The target is a kinase from Myxococcia, possibly just one domain of it.

Target sequence: MPLVIFVGLQASGKSTFFKLHFDPTQPYISKDAMSGSGKEQRLQRRVRAYLEEGRSVVVDNTHPTPMCRQALIELGRAYGAPVWGVYFETSLEDALKRNALRSGRQRVPEKIMITQHRRMIPPQKREGFDRIFLVSMKEPFGFTIQELDPAIDSADRQIV

Starting minibinder: MDLEEFYSDLVPILNEQLDYVKKNPGVSDEDLQTAVNTAKTIIRKMQRFGASKELAEALASAIAGGVGYFSNKKIRKELEEVLREARQYVKDN

Predicted structure:
Amino acid sequence: MPLVIFVGLQASGKSTFFKLHFDPTQPYISKDAMSGSGKEQRLQRRVRAYLEEGRSVVVDNTHPTPMCRQALIELGRAYGAPVWGVYFETSLEDALKRNALRSGRQRVPEKIMITQHRRMIPPQKREGFDRIFLVSMKEPFGFTIQELDPAIDSADRQIV
Amino acid sequence: MDLEEFYSDLVPILNEQLDYVKKNPGVSDEDLQTAVNTAKTIIRKMQRFGASKELAEALASAIAGGVGYFSNKKIRKELEEVLREARQYVKDN
């Protein structure tokens, strides 16, 4: 029942990764799919509700800095949920190419992506993550997943 | 999440993998196994959570078109088993 925090650029494969590695019944919150004001407060309220029910939840947003992640990590710990980070290592160049193929509101201005890339700090366990997974795209062959500083137990217990 | 939305990205990934195998005889066994694992993931989710007949037919068609290009006999047999499961799903639904 972990709180799972995705970290990565827009168009870095977060939604595709979710569909490959999680069930369709898994609670999943994408901030980009939310509308209106107060998105962060509404997101945290939804996360709290799932954690109160003892359910795992995946939170999908860029989350480029420790400051961006702090409130969610604290929320997970407050409910005794393990907190996992999933870091999407897709290069800026590849993310920009994938974004250019998007249409309508899904496409993000390149300046925003470049700014987020410059801000990006890879997640670290000292932020309060219990486990961190590094995810790289290997086109056309999906994703490679590696756990950062794994526990004593075997890596064959990874998501997949 | 809506099941059609959930599957909308998965079958295209498999198609891209299979197309790559068809065009590149030197594909490594690791990459062949990754394609098989993608197919297994899709069929297992379909069996657990349901899928439209159209989606199951698309999966079966994609695998059938690519399976003959898998040079590693053991890995090809695994994919043939997934194909049989997909076809059975189509029959049952």

Every structure and outcome here was computed, and none has been confirmed by experiment.

## Variant 1

The binder received L3I, F6L, K45A and R48M. On helix 1, L3 touched the target's P24, and F6 nestled against its F18, K19, F22, D23 and P24. On helix 2, K45 and R48 formed salt bridges with target D23, and K45 also hydrogen-bonded to the target's F22 backbone.

The calculation strongly disfavored this variant and found no reliable pose. Losing both positive charges beside D23 may have hurt, as may shrinking F6. The starting design remained the parent.

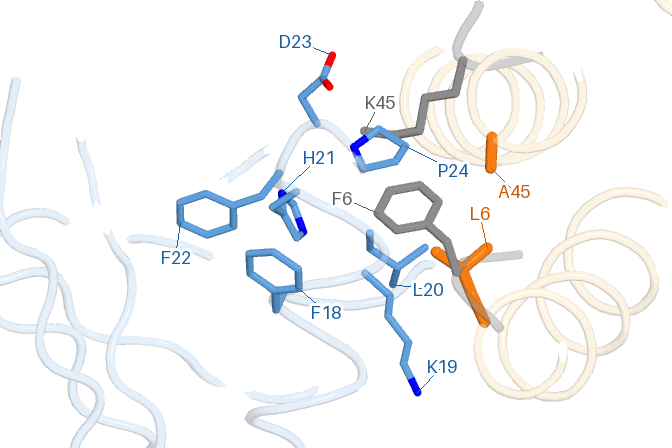
F6L and K45A by target residues F18 to P24, with old side chains gray, new ones orange and the target blue. Throughout, dashed lines are the polar contacts of just the one model drawn; some don't hold up in repeat predictions, and the text doesn't count them.

## Variant 2

Next came D9Y, I13L, E16D and F49I. D9 had formed a salt bridge with target K19, and I13 lay against target T16 and L20. E16 grazed the target's P140, while F49 covered its D23, P24 and T25.

By the model, binding became far less likely, with no clear placement. Tyrosine cannot replace aspartate's charge, one plausible cost among several.

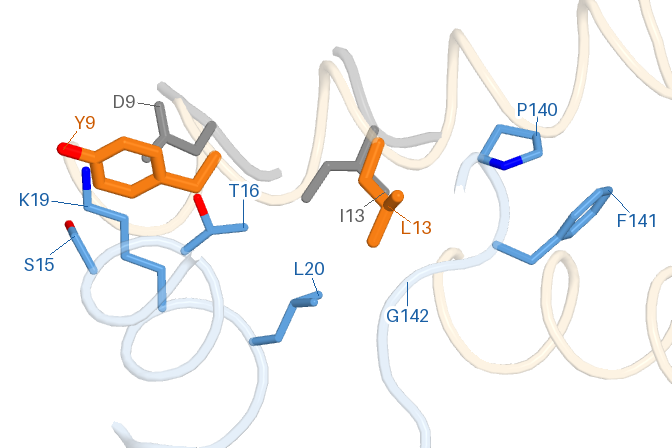
D9Y and I13L overlaid on the parent's pose, near target T16, K19 and L20.

## Variant 3

This variant combined E5Q, L10Y, R48Q and F49M. E5 had a backbone hydrogen bond to target K19, and L10 rested on the target's K19 and L20. R48 and F49 both met target D23.

It was heavily disfavored, and its position was uncertain. Tyrosine may have crowded the leucine's space, while glutamine gave up a salt bridge.

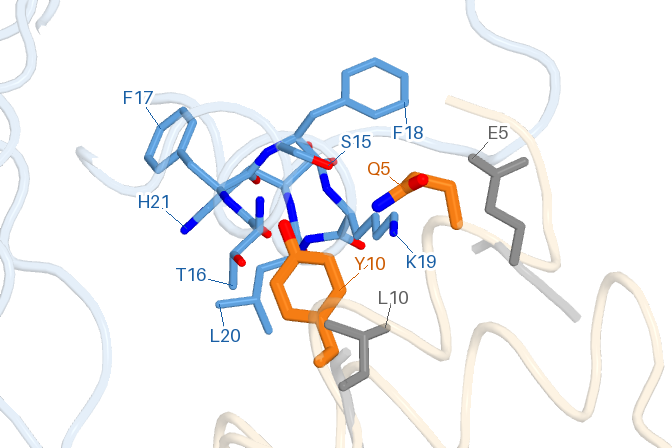
L10Y and E5Q overlaid on the parent's pose, near target K19 and L20.

## Variant 4

The edits were M1F, I13K and T41I. The terminal M1 touched the target's F18, K19 and Y28 and made a backbone hydrogen bond with its P24. I13 and, faintly, T41 met target L20.

The model judged this variant less likely to bind. K13 reached the target's E139 and P140 backbone, and I41 settled against target L20. However, F1 touched only target P24, and K45 lost its salt bridge. The new contacts apparently did not repay those losses.

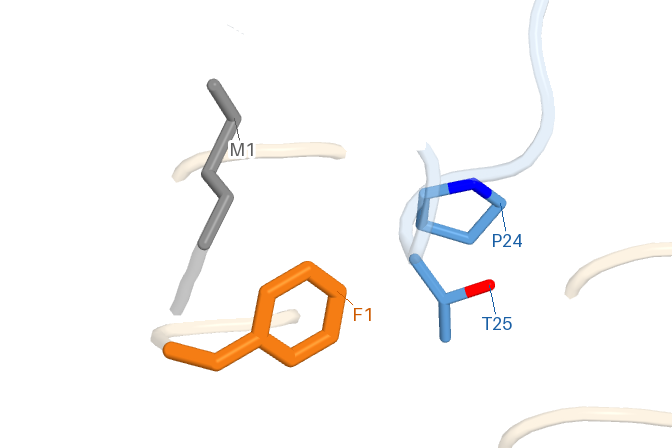
M1F near target P24 and T25, with the old binder overlaid on the new pose.

## Variant 5

Here L10Y and F49L were joined by S8G and E30G. Besides the hydrophobic contacts of L10 and F49, these affected light touches from S8 to target K19 and from E30 to target K138.

The calculation disfavored the set by a wide margin, leaving no trustworthy pose. Glycine tends to loosen helices, which may have compounded the packing changes.

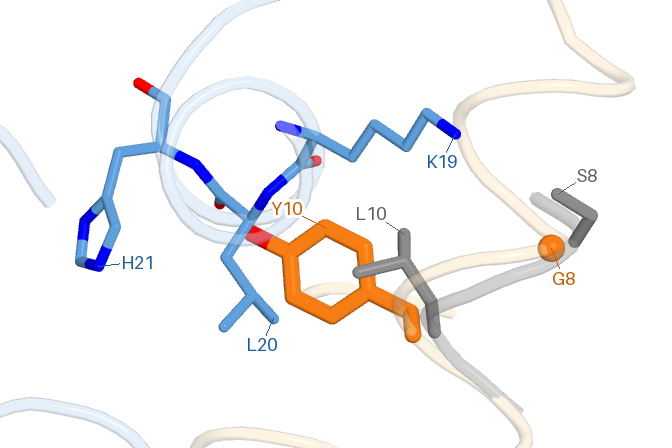
L10Y and S8G overlaid on the parent's pose, near target K19, L20 and H21.

## Variant 6

L3G, E5L, K45E and F49Y all involved residues that met the target's K19 to T25 stretch.

Binding was predicted to be much less likely, and no convincing complex emerged. K45E would put a negative charge beside target D23, probably turning attraction into repulsion.

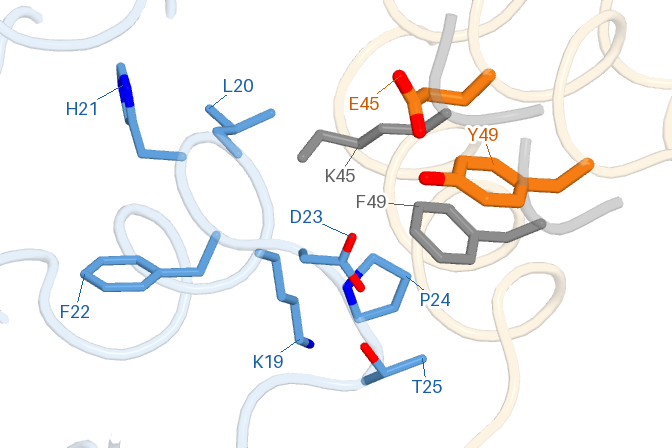
K45E and F49Y near target F22, D23, P24 and T25.

## Variant 7

This variant carried E16Y, A35P and F49L. E16 and A35 had just brushed target P140 and F141, respectively, and F49 spanned target D23 to T25.

It was disfavored by the calculation. Y16 gained a hydrogen bond to the target's E139 and lay against its P140 and F141. But L49 reached only target P24, and M1 and E5 lost their backbone hydrogen bonds. The proline, which made no stable contact, may also have strained helix 2.

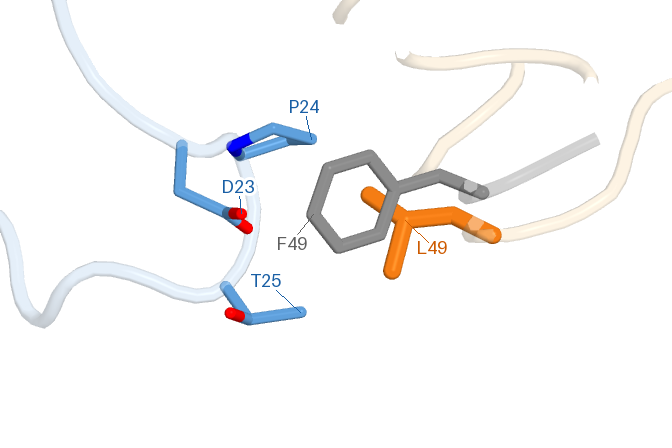
F49L beside target D23, P24 and T25.

## Variant 8

M1N, A35Q and F49Y added polar groups where the binder met the target's F18 and Y28, F141, and P24, respectively.

The model rated binding far less likely and could not place the binder with confidence. These largely nonpolar surfaces may offer little compensation for burying polar atoms.

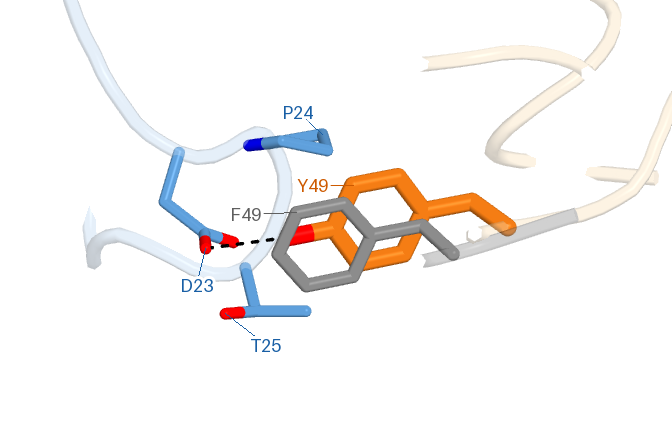
F49Y beside target D23, P24 and T25.

## Variant 9

F6M, Q17F and D31T changed both ends of the interface. F6 sat in the target's F18 to P24 patch. Q17 hydrogen-bonded to the target's P140 backbone, D31 formed a salt bridge with its K138, and both touched its F141.

The calculation disfavored the combination. M6 kept only target F18 and P24, and M1 lost much of its grip. F17 still met target F141 but lacked the hydrogen bond, while T31 exchanged the salt bridge for contact with target P140. Thinner packing around binder positions 1 and 6 was a likely cost.

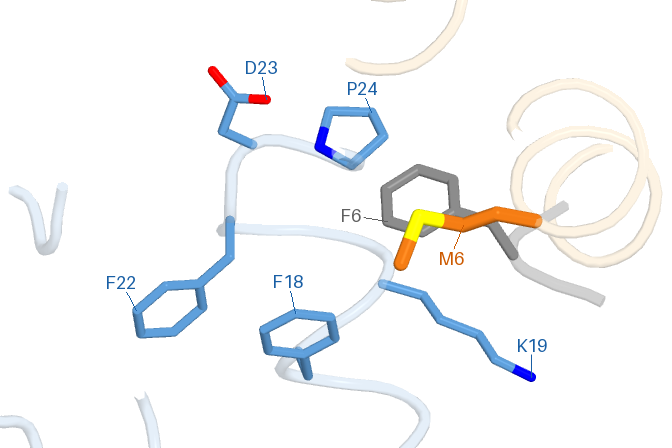
F6M among target F18, K19, F22, D23 and P24.

## Variant 10

The next set was E5M, F6R, I13R and T34A. E5 and F6 had contacted target K19, I13 target T16 and L20, and T34 target F141.

This was sharply disfavored, with no dependable pose. Two arginines in place of hydrophobic residues, both near the target's positive K19, were probably a poor match.

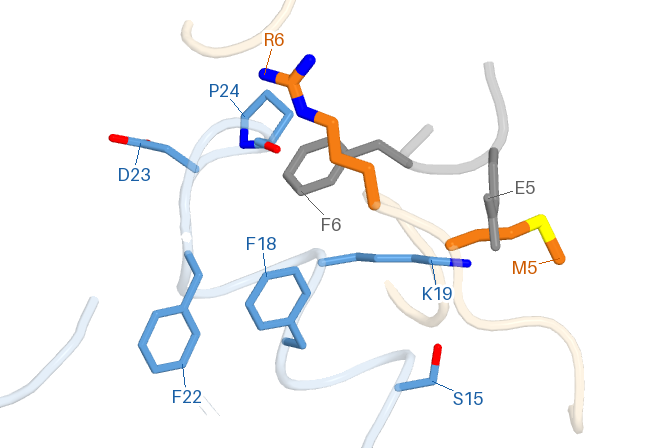
F6R and E5M overlaid on the parent's pose, near target F18, K19 and P24.

## Variant 11

L10Y returned with Q17E, D31E and K45R. The original residues had engaged the target's L20, P140, K138 and D23, respectively.

By the model, the variant was far less likely to bind, and its pose was unresolved. D31E and K45R preserved charge, so side-chain size, including the bulk of Y10, may have mattered.

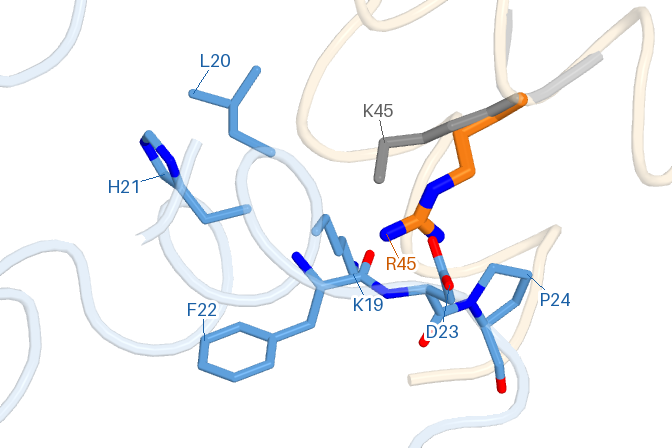
K45R overlaid on the parent's pose, near target F22 and D23.

## Variant 12

F6K and F49R changed the two rings on target P24. They came with V21I and E30D, at residues that skimmed target F141 and K138, respectively.

The calculation came out strongly against them and gave no firm placement. Flexible, charged chains presumably could not reproduce flat aromatic packing on a proline.

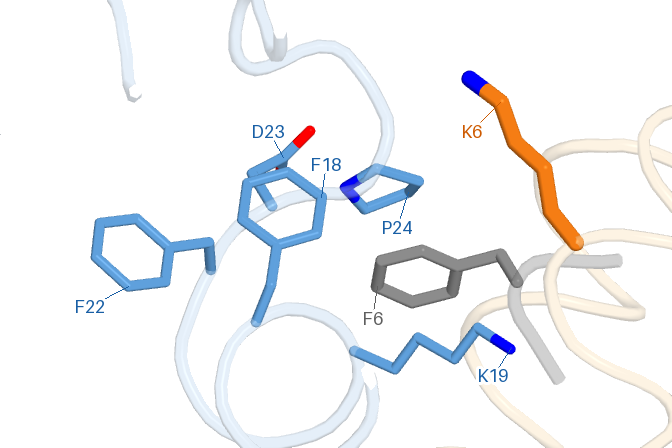
F6K near target F18, K19, F22, D23 and P24.

## Variant 13

This variant had L3M, D31S and F49D. L3 and F49 had shared target P24, and D31 paired with target K138.

Predicted binding was much less likely, without a credible pose. F49D was a natural suspect, since it swapped a ring for an acid next to target D23.

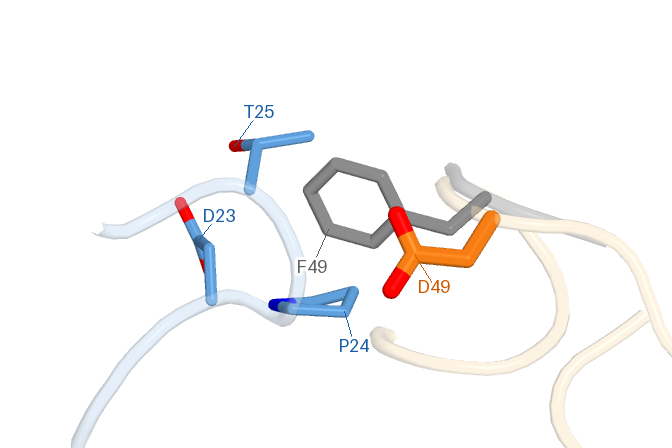
F49D overlaid on the parent's pose, near target D23, P24 and T25.

## Variant 14

F6I, D9I, K45Y and R48V replaced one ring on target P24 and three residues that formed salt bridges with target K19 or D23.

The calculation heavily disfavored the result, and no pose was well supported. Extra hydrophobicity seemed a poor substitute for charge pairing.

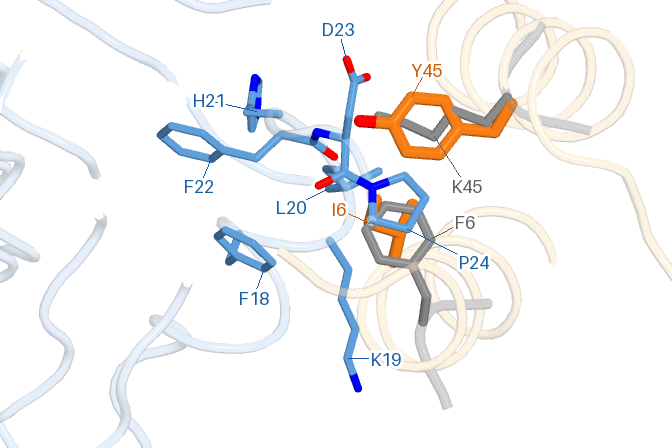
F6I and K45Y overlaid on the parent's pose, near target K19, F22, D23 and P24.

## Variant 15

The edits were V27T, D31S and L55A. V27, in a loop, grazed target F141, while D31 touched that ring and paired with target K138. L55, on helix 3, had no lasting target contact.

The calculation strongly favored this variant, and it became the parent. S31 lay against the target's P140 and F141, and A35 also met that F141. Neither T27 nor A55 held a contact, E5 lost its hydrogen bond, and F6 no longer reached target F22 or D23.

A smaller residue at 31 may have let helix 2 settle against the target loop. Yet D31S and the similar D31T had appeared in disfavored variants, alongside edits to F49 or F6, and no variant isolated the effect.

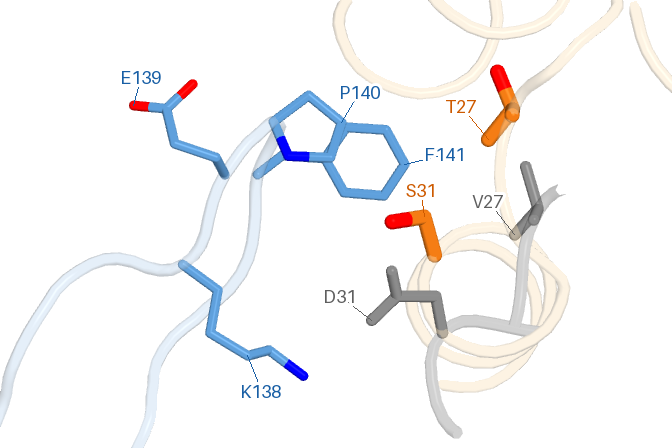
D31S and V27T near target K138, E139, P140 and F141.

## Variant 16

The new parent received F6Y, L10Y, E30D and F49Y. F6 and F49 touched target P24, L10 met target K19 and L20, and E30 now formed a salt bridge with target K138.

The model found binding far less likely and offered no reliable pose. The three tyrosines may have been too large or polar for their sites, and aspartate may have fallen short of K138.

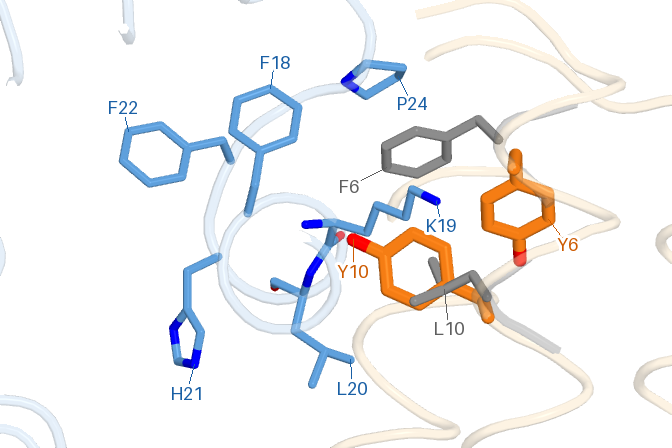
F6Y and L10Y overlaid on the parent's pose, near target K19, L20 and P24.

## Variant 17

Y7F and P12A on helix 1, I42T on helix 2 and S61D on helix 3 all changed residues without persistent target contacts.

This variant was favored by the calculation and was carried forward. The new side chains also stayed off the target. Elsewhere, F6 regained target D23, T38 met target L20, and K45 hydrogen-bonded to the target's K19 backbone. The contacts do not reveal which edit helped, though removing a proline could have regularized helix 1.

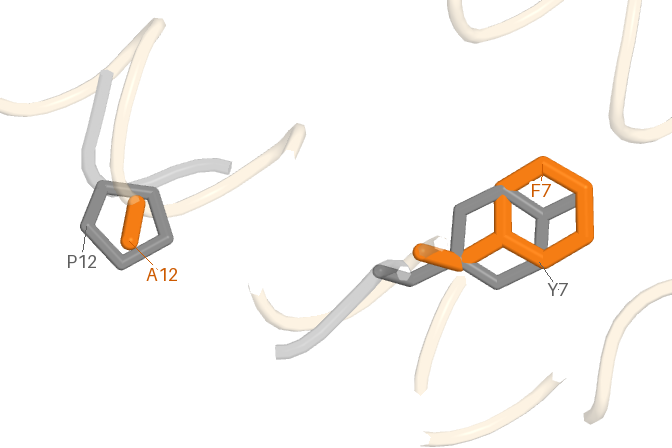
Y7F and P12A, with no target residue close enough to be drawn.

## What the predictions favor

The best design was variant 17, which also carried the edits of variant 15. It had a confidently modelled interface and was predicted to be far more likely to bind than the start.

Final sequence: MDLEEFFSDLVAILNEQLDYVKKNPGTSDESLQTAVNTAKTTIRKMQRFGASKEAAEALADAIAGGVGYFSNKKIRKELEEVLREARQYVKDN

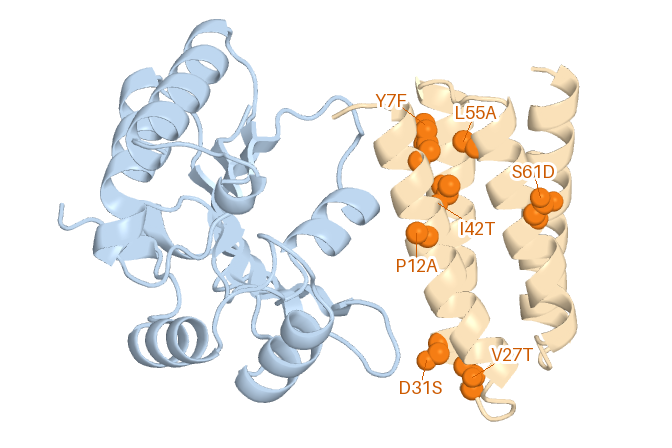
The final complex, with the target pale blue, the binder pale orange and changed side chains as orange spheres.

Because edits always came in groups, the preferences at single positions are inferences. The predictions favor phenylalanine at binder positions 6 and 49, around target P24, since every variant replacing either was disfavored. They also favor nonpolar M1, L3, L10 and I13 along the target's T16 to Y28 stretch, with complementary charges nearby: D9 for target K19, R48 for target D23, and K45 donating hydrogen bonds to the target backbone.

At the target's P140 and F141 loop, the favored arrangement has binder Q17 and Y20 alongside small residues at 31, 34 and 35, with E30 pairing with target K138. The model's results argue against tyrosine at 10, acids facing target D23, charges at hydrophobic contacts, and new glycines or prolines in the helices.